Interviewer: What surface of the target does this binder cover?

Designer: A mostly helical patch on a DUF982 domain-containing protein from an unclassified Rhizobium. Leucine, valine and alanine side chains form a hydrophobic centre, bordered by arginine, glutamine and lysine. The structures and effects we discuss come from a prediction model, so real binding may differ.

Interviewer: The target's sequence is: MMMKHMWQSGVLLGGAGLDGQTVSIADTRSAAEFLLSGWGRERKDAYLRAVRACAQALKGQIPHSAAAATFVSAVVEARYEINLFDTFWENFDAEISRAAEELISADFPFWAYGDAAAESARS

The starting design, a 64-residue minibinder, is: TLEDILDKLSDSAAIILLKLLINGDEDAIEAFLTDYDDASGSSDDDDEVVKKLEKALEKILEKM

Folding the sequences together gives this model.
């Protein structure tokens, strides 16, 4: 599975046109899909700039953070309700959980095996 | 370059190009960019080149 390029700040969208649901956009591909398939508002100038910027970022011509900025401008112009969130903790949590699993396996092998196999522990 | 193409494309054509990019059809994207480079290199009439490329994009999208 190809690794996504996560934006440093993701966008939670809500409001009119989303029927009380929220949509989370945290990479350029997800933003492009929303612009193309999920967009329920008028396609104004900032929408069109976001379309172009997402295309450029997906081909590596501009940074993905620049595409993120244009996407935020588009959703603000369209009057979506937005909240920004820091994706660092999602990536950090994933790395910490993987590292913790490696440490637990190395540091506490007997508790992982012994306790799980204790169901047949009798003389 | 892709920036030059995107500046010259109409809004509708830019949307079609984004659809091609997210669908991941590398052969269609390369064919489009090759046609642009060839037309741009052999003609000074940028408006005619852009119109031809916009029509080519629409045909490629219909095949997808």
């Amino acid at each position: 599975m190809m690794m996504k390029h996560m934006w440093q700040s993701g966008v939670l969208l809500g409001g009119a046109g989303l029927d009380g649901q929220t949509v989370s956009i945290a990479d350029t591909r997800s933003a492009a899909e929303f612009l193309l398939s999920g967009w329920g508002r008028e396609r104004k100038d900032a929408y069109l700039r976001a379309v172009r910027a997402c295309a450029q970022a997906l081909k590596g011509q501009i940074p993905h953070s620049a595409a993120a900025a244009t996407f935020v401008s588009a959703v603000v112009e369209a009057r979506y309700e937005i909240n920004l969130f820091d994706t660092f903790w999602e990536n950090f949590d994933a790395e910490i959980s993987r590292a913790a699993e490696e440490l637990i396996s190395a540091d506490f092998p007997f508790w992982a095996y012994g306790d799980a196999a204790a169901e047949s522990a009798r003389s | 370059t892709l920036e030059d193409i995107l500046d010259k494309l109409s809004d509708s054509a830019a949307i079609i190009l984004l659809k091609l990019l997210i669908n991941g059809d590398e052969d269609a994207i390369e064919a489009f960019l090759t046609d642009y480079d060839d037309a741009s290199g052999s003609s000074d009439d940028d408006d005619e080149v852009v119109k031809k490329l916009e029509k080519a994009l629409e045909k490629i999208l219909e095949k997808m």

How do they fit together?

Designer: The binder's second helix lays Ile15, Leu18, Leu21 and Ile22 across the patch, while its first helix runs past the target's Arg52, Gln56 and Gln61. Binder Asp11 forms a salt bridge with that arginine. Each mutant is compared with the parent, meaning the best design so far.

Interviewer: What does L6Q+A14M+L18V do?

Designer: It is predicted to impair binding, and the mutant has no reliable pose. In the parent, binder Leu18 nestles among the target's Ala32, Leu36, Val51, Cys54 and Ala55, while Leu6 and Ala14 lie against target Arg52. Valine may be too short, glutamine too polar or methionine too bulky, but their effects can't be separated.

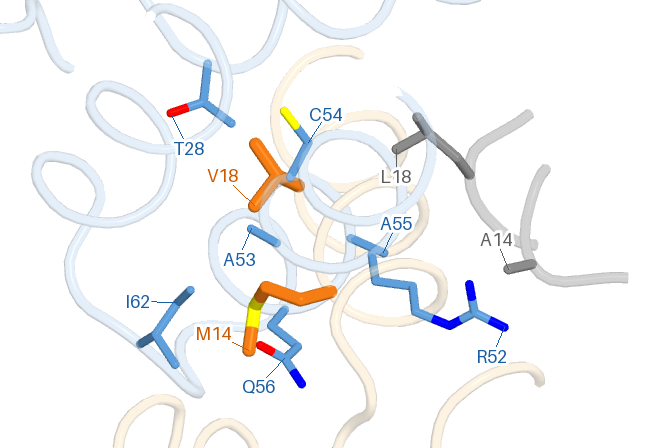
L18V and A14M overlaid on the parent's pose near target Arg52, Cys54 and Ala55, with old side chains gray, new ones orange and target residues blue. In every panel, a dashed line is a polar contact in that particular model; the text follows the consensus of the predictions, so the two can differ.

Interviewer: And E3N+I15R+K19P?

Designer: This too is predicted to impair binding, with no settled placement. Binder Glu3 normally touches target Gln56, Ile15 meets Arg43 and Val51, and Lys19 rests on Leu36. Arginine would bring positive charge near the target's Arg43, and proline tends to break helices. Either could contribute.

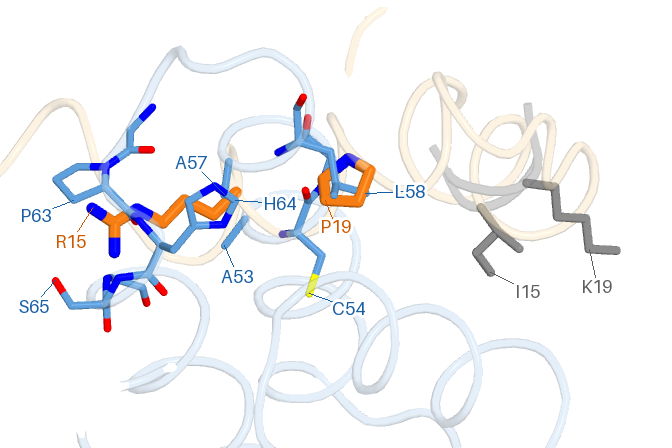
I15R and K19P overlaid on the parent's pose, with target Cys54, Ala55, Leu58 and Ile62.

Interviewer: What about I15W alone?

Designer: Tryptophan there is expected to impair binding. The binder's contacts with target Arg43 and Val51 give way to an uncertain pose. Both residues are hydrophobic, so I infer that shape matters, and the broad ring may not fit where isoleucine does.

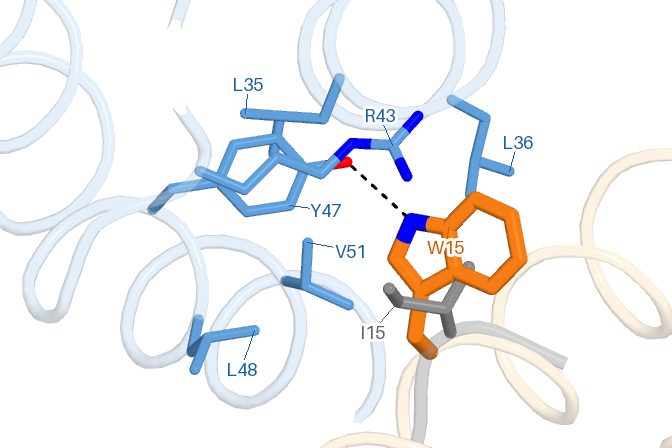
I15W among target Leu36, Arg43, Tyr47, Leu48 and Val51.

Interviewer: How does I15A+I22E fare?

Designer: The model predicts impaired binding and can't place the binder reliably. Alanine shortens the side chain facing target Val51. Binder Ile22 lies on the target's Glu33 and Leu36, with a backbone hydrogen bond to Arg29, so glutamate would put like charges together. Both substitutions are plausible causes.

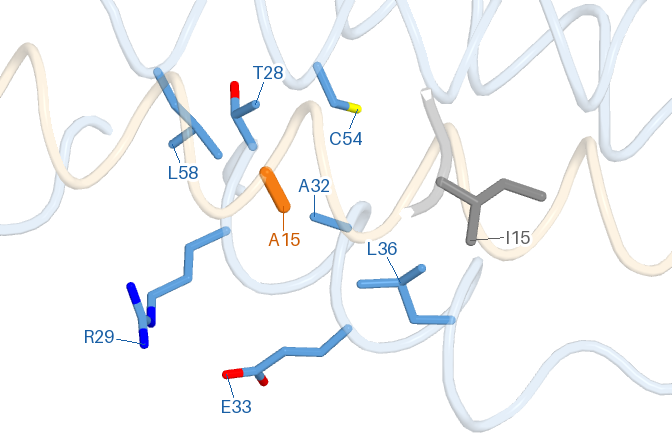
I15A overlaid on the parent's pose, with target Ala32, Leu36, Cys54 and Leu58.

Interviewer: And I22W?

Designer: It is predicted to impair binding. No dependable pose remains to show the binder's contacts with target Arg29, Glu33 and Leu36. The end of the second helix may need a compact side chain to sit close to them.

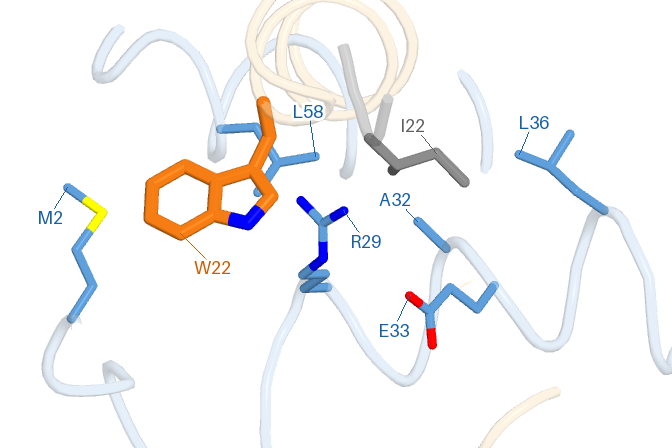
I22W overlaid on the parent's pose near target Arg29, Glu33 and Leu36.

Interviewer: What happens with E3H+L6I+A28T?

Designer: That mutant is predicted to improve binding and becomes the parent. Where binder Glu3 only rested on target Gln56, His3 touches both Gln56 and Gln61 and forms hydrogen bonds to them involving the backbone. Ile6 keeps leucine's contacts with the target's Arg52, Ala55 and Gln56, and Thr28, in the third helix, has no lasting contact. Binder Asp7 also gains a hydrogen bond to target Gln56, and Leu21 reaches Leu58. The first helix seems better seated, though no single substitution can take the credit.

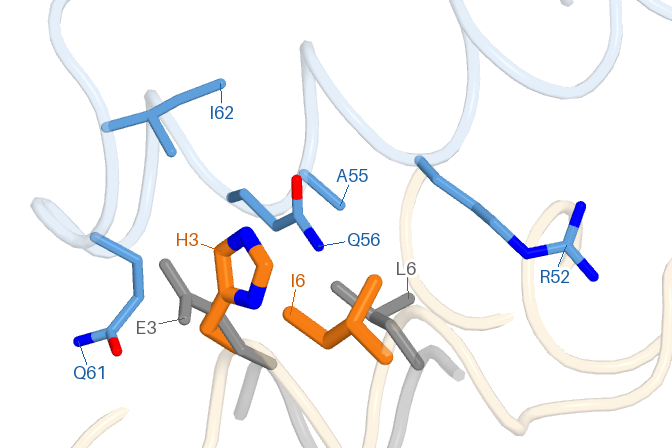
L6I and E3H beside target Arg52, Ala55, Gln56 and Gln61.

Interviewer: From that parent, what does L18Y+E26D+L33F do?

Designer: It is predicted to impair binding severely, leaving the pose uncertain. Tyrosine may crowd the hydrophobic centre that binder Leu18 fills. In the third helix, Glu26 pairs with target Arg29, which a shorter aspartate might not reach, and Leu33 leans on target Lys59. Their shares of the loss are unknown.

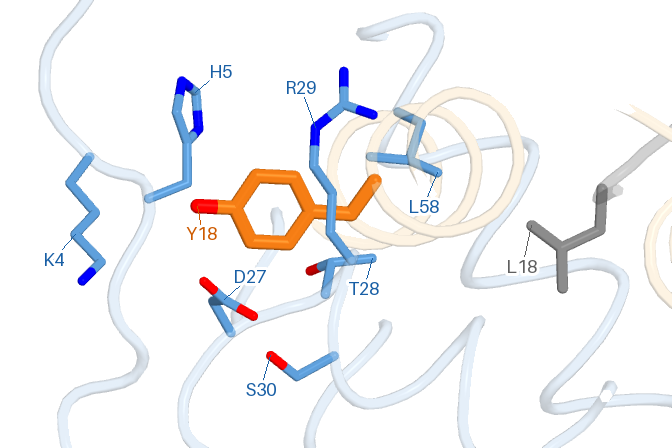
L18Y overlaid on the parent's pose, with target Thr28, Arg29 and Leu58.

Interviewer: And H3I+A14L+L18N?

Designer: These are expected to impair binding greatly, and no clear pose emerges. The binder gives up the histidine next to target Gln56 and Gln61, adds bulk against Arg52, and puts polar asparagine at position 18. Burying an amide without hydrogen-bond partners is generally costly, although that substitution isn't isolated here.

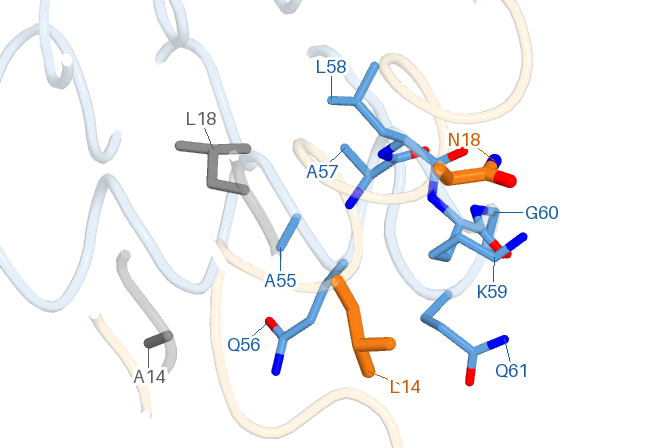
L18N and A14L overlaid on the parent's pose, with target Ala55, Gln56, Leu58 and Lys59.

Interviewer: What about I15A by itself?

Designer: The prediction is that it impairs binding sharply. Binder Ile15 covers target Val51 in this parent, and with alanine the model loses its hold on the pose. Since tryptophan also fares poorly, the position appears to need a medium-sized hydrophobic side chain.

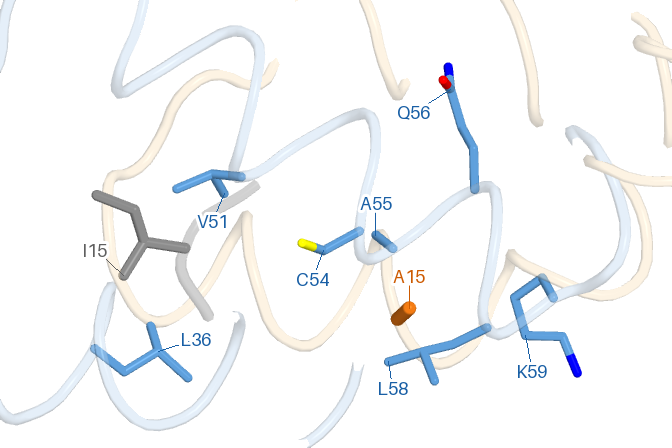
I15A overlaid on the parent's pose, with target Leu36, Val51, Cys54 and Ala55.

Interviewer: How about H3N+I15D?

Designer: Predicted binding is heavily impaired, with no trustworthy pose. Aspartate would set a charge against the target's nonpolar Val51, consistent with the other losses at binder position 15. That obscures whether asparagine could replace His3 beside target Gln56 and Gln61.

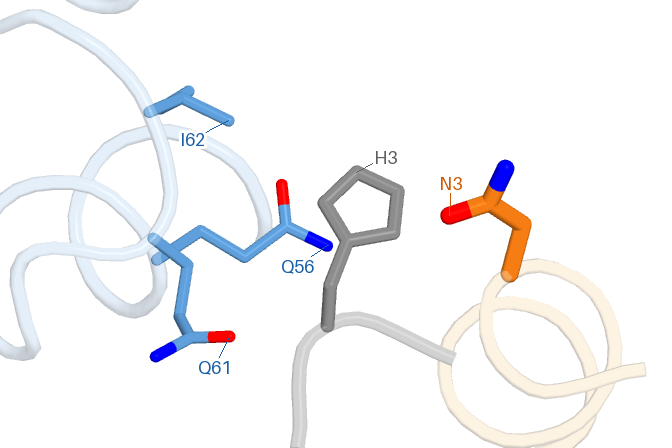
H3N overlaid on the parent's pose near target Gln56, Gln61 and Ile62.

Interviewer: And D7W+S10E+A14Y?

Designer: Together they are predicted to impair binding markedly, and the placement becomes unreliable. Tryptophan removes the binder carboxylate at position 7, whose residue hydrogen-bonds to target Gln56. Ser10, in a loop, only grazes target Arg52, whereas Ala14 sits against it and may have no room to grow into tyrosine.

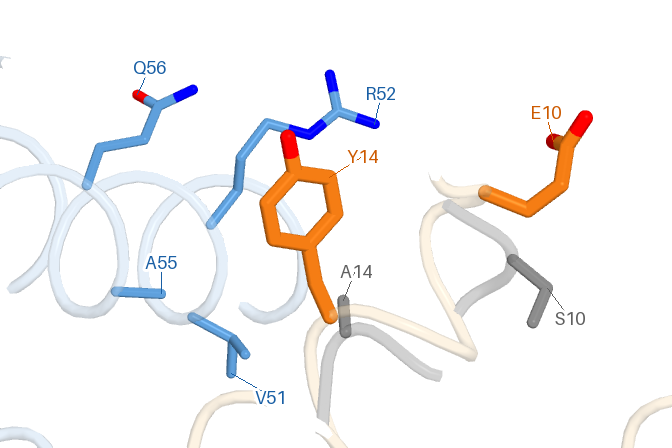
A14Y and S10E near target Val51, Arg52, Ala55 and Gln56.

Interviewer: What does L2V+L21A+L33F give?

Designer: It is predicted to impair binding, though a pose survives. Binder Val2 keeps leucine's contact with target Gln61 but loses Lys59. Leu21 covers the target's Ala55, Leu58 and Lys59, whereas Ala21 just brushes Arg29 and Leu58. Phe33 makes no lasting contact, and His3 loses its hydrogen bond to Gln61. Binder Ile29 does reach target Lys59, but thinner packing around that lysine probably outweighs the gain.

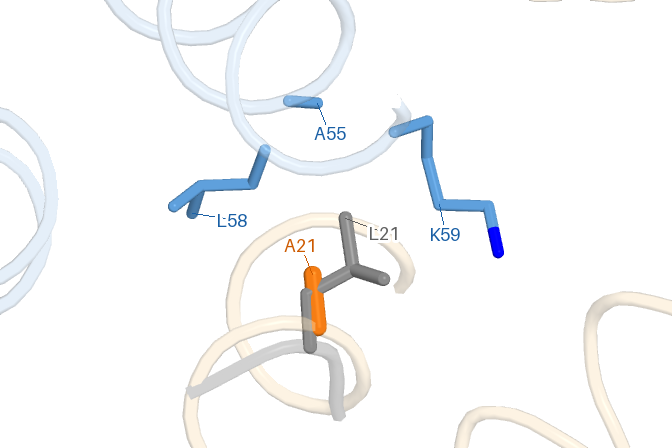
L21A beside target Ala55, Leu58 and Lys59.

Interviewer: And S10E+D11S+E30F?

Designer: This mutant is expected to impair binding substantially and has no convincing pose. Binder Asp11 rests on target Leu48 and pairs with Arg52, while Glu30 pairs with Lys59. Serine and phenylalanine can't form those salt bridges, and a glutamate at position 10 apparently doesn't compensate.

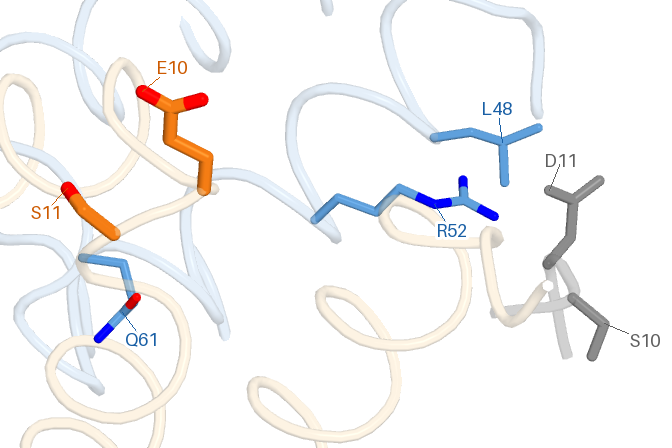
D11S and S10E overlaid on the parent's pose, with target Leu48, Arg52 and Gln61.

Interviewer: What about L2G+L9R?

Designer: A large impairment of binding is predicted, again without a settled pose. Glycine removes the binder side chain lying on target Lys59 and Gln61, and may fray the helix. Binder Leu9 has a backbone hydrogen bond with target Arg52, and another arginine so close might be repelled.

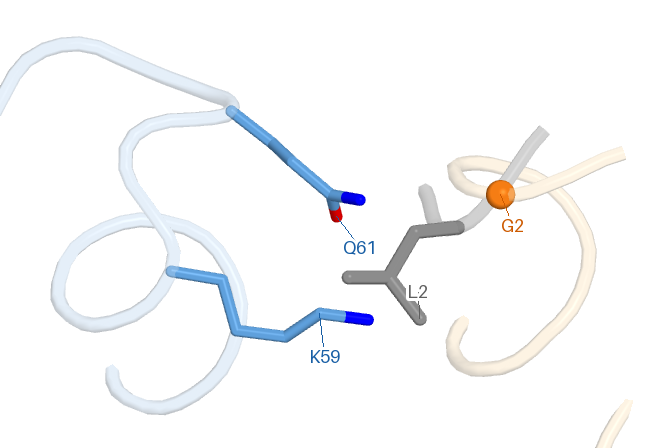
L2G beside target Lys59 and Gln61.

Interviewer: How does S10Y+L33W fare?

Designer: It is predicted to improve binding greatly, making it the new parent. Binder Tyr10 only grazes target Arg52, as serine does. Trp33 lies on target Lys59, as leucine does, and binder Lys19 picks up contact with target Leu36. The contacts alone don't explain such a gain, but tryptophan's broad ring is well suited to a lysine's hydrocarbon stem and positive tip.

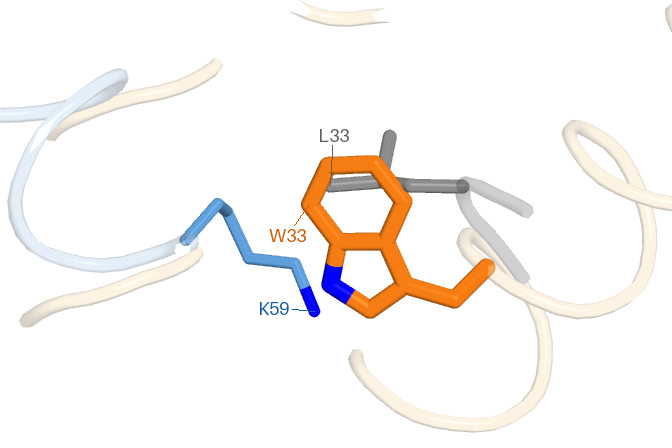
L33W beside target Lys59.

Interviewer: What if that parent takes W33L?

Designer: The reversal is predicted to impair binding strongly. Binder Leu33 still touches target Lys59, but Leu2 loses its contacts with Lys59 and Gln61, and His3 loses its hydrogen bond to Gln56. This isolates the tryptophan's contribution and suggests that it also helps keep the first helix seated.

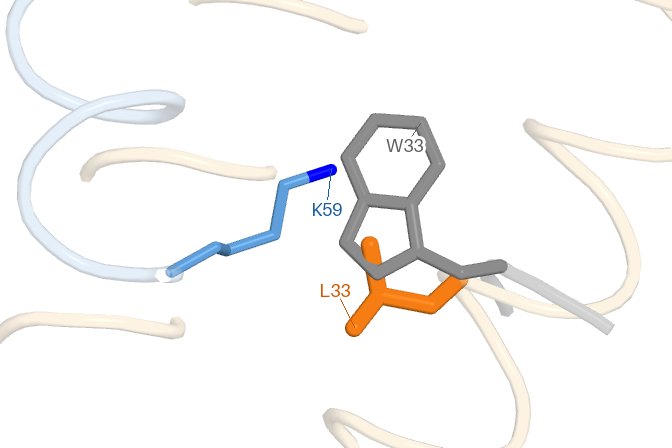
W33L beside target Lys59, with the parent overlaid on the mutant's pose.

Interviewer: And Y10S, on the same parent?

Designer: That reversal is predicted to improve binding, so it carries forward with Trp33. Either residue at binder position 10 merely skims target Arg52, and Leu21 loses contact with target Lys59, so the contacts offer no explanation. They needn't credit tyrosine, though: the comparison assigns the earlier gain to tryptophan.

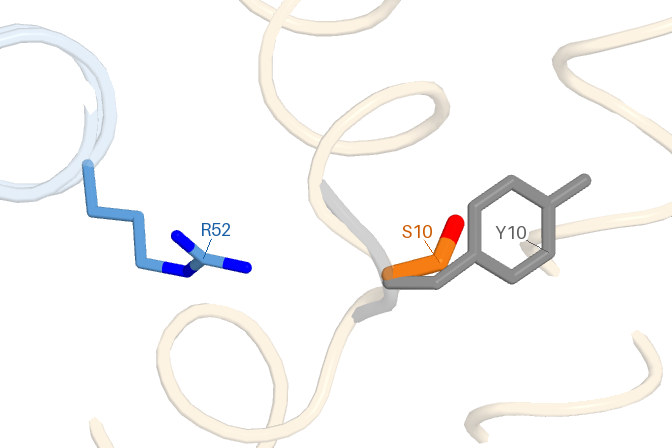
Y10S near target Arg52.

Interviewer: What does I6D do?

Designer: Aspartate is predicted to impair binding drastically, and the pose becomes uncertain. Binder Ile6 lies over the target's Arg52, Ala55 and Gln56. A nearby arginine might seem to invite an acid, but leucine and isoleucine both fit here, suggesting that the position needs nonpolar packing.

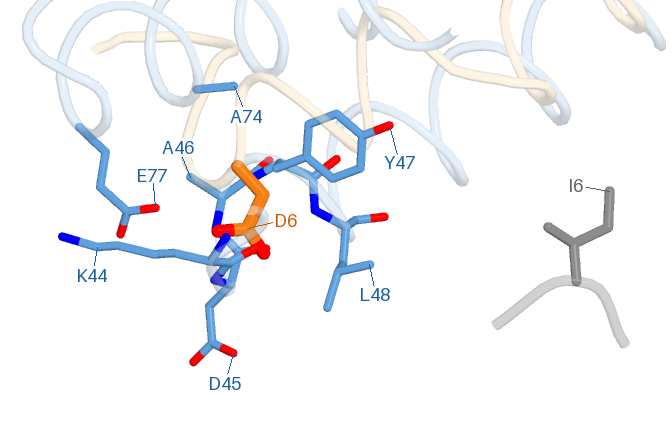
I6D overlaid on the parent's pose, with target Lys44, Asp45, Tyr47 and Leu48.

Interviewer: And K19G+W33F?

Designer: The pair is expected to impair binding considerably. Binder Gly19 hardly reaches target Leu36, where lysine rests, and glycine may also loosen the helix. Phe33 still lies on target Lys59, and Leu21 regains contact with it. The smaller ring may be a poor stand-in for tryptophan, but the glycine could also account for the loss.

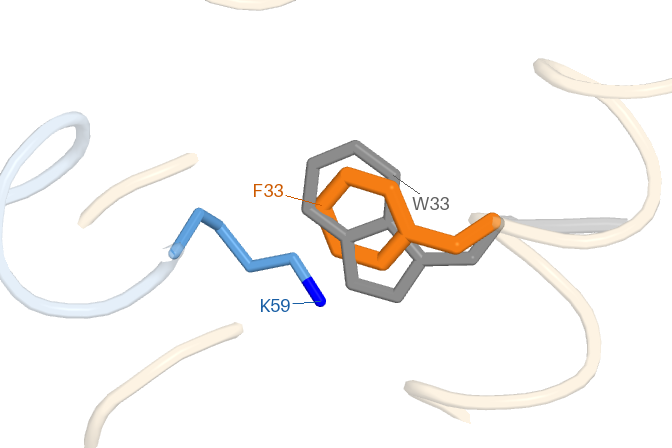
W33F beside target Lys59.

Interviewer: Which design comes out best overall?

Designer: The one carrying E3H+L6I+A28T+L33W. It has a confidently modelled interface and is predicted to improve binding greatly over the start. Its sequence is: TLHDIIDKLSDSAAIILLKLLINGDEDTIEAFWTDYDDASGSSDDDDEVVKKLEKALEKILEKM

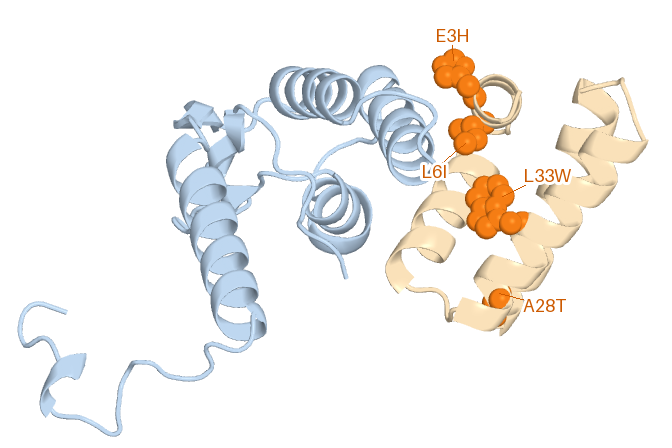
The final complex, with the target pale blue, the binder pale orange and side chains that differ from the start as orange spheres.

Interviewer: So what does this target want from a binder?

Designer: The predictions favor medium-sized aliphatic side chains over its hydrophobic centre: binder Ile15 on target Val51, Leu18 among Ala32, Leu36, Val51, Cys54 and Ala55, and Ile22 near Arg29 and Leu36. Binder Ile6 and Leu21 extend that cover over target Ala55.

At the rim, they favor binder Trp33 against target Lys59, the clearest isolated gain. The best design also has Leu2 and His3 by target Gln61, His3 and Asp7 hydrogen-bonding to Gln56, and Asp11 and a small Ala14 at Arg52, although those choices are supported only by combined substitutions.

They argue against tryptophan at binder positions 15 and 22, alanine at 15, aspartate at 6 and tyrosine in place of Ser10. With less certainty, they also discourage resizing Leu18 or making it polar, removing the acids that face the target's positive charges, and putting glycine or proline in the contacting helices.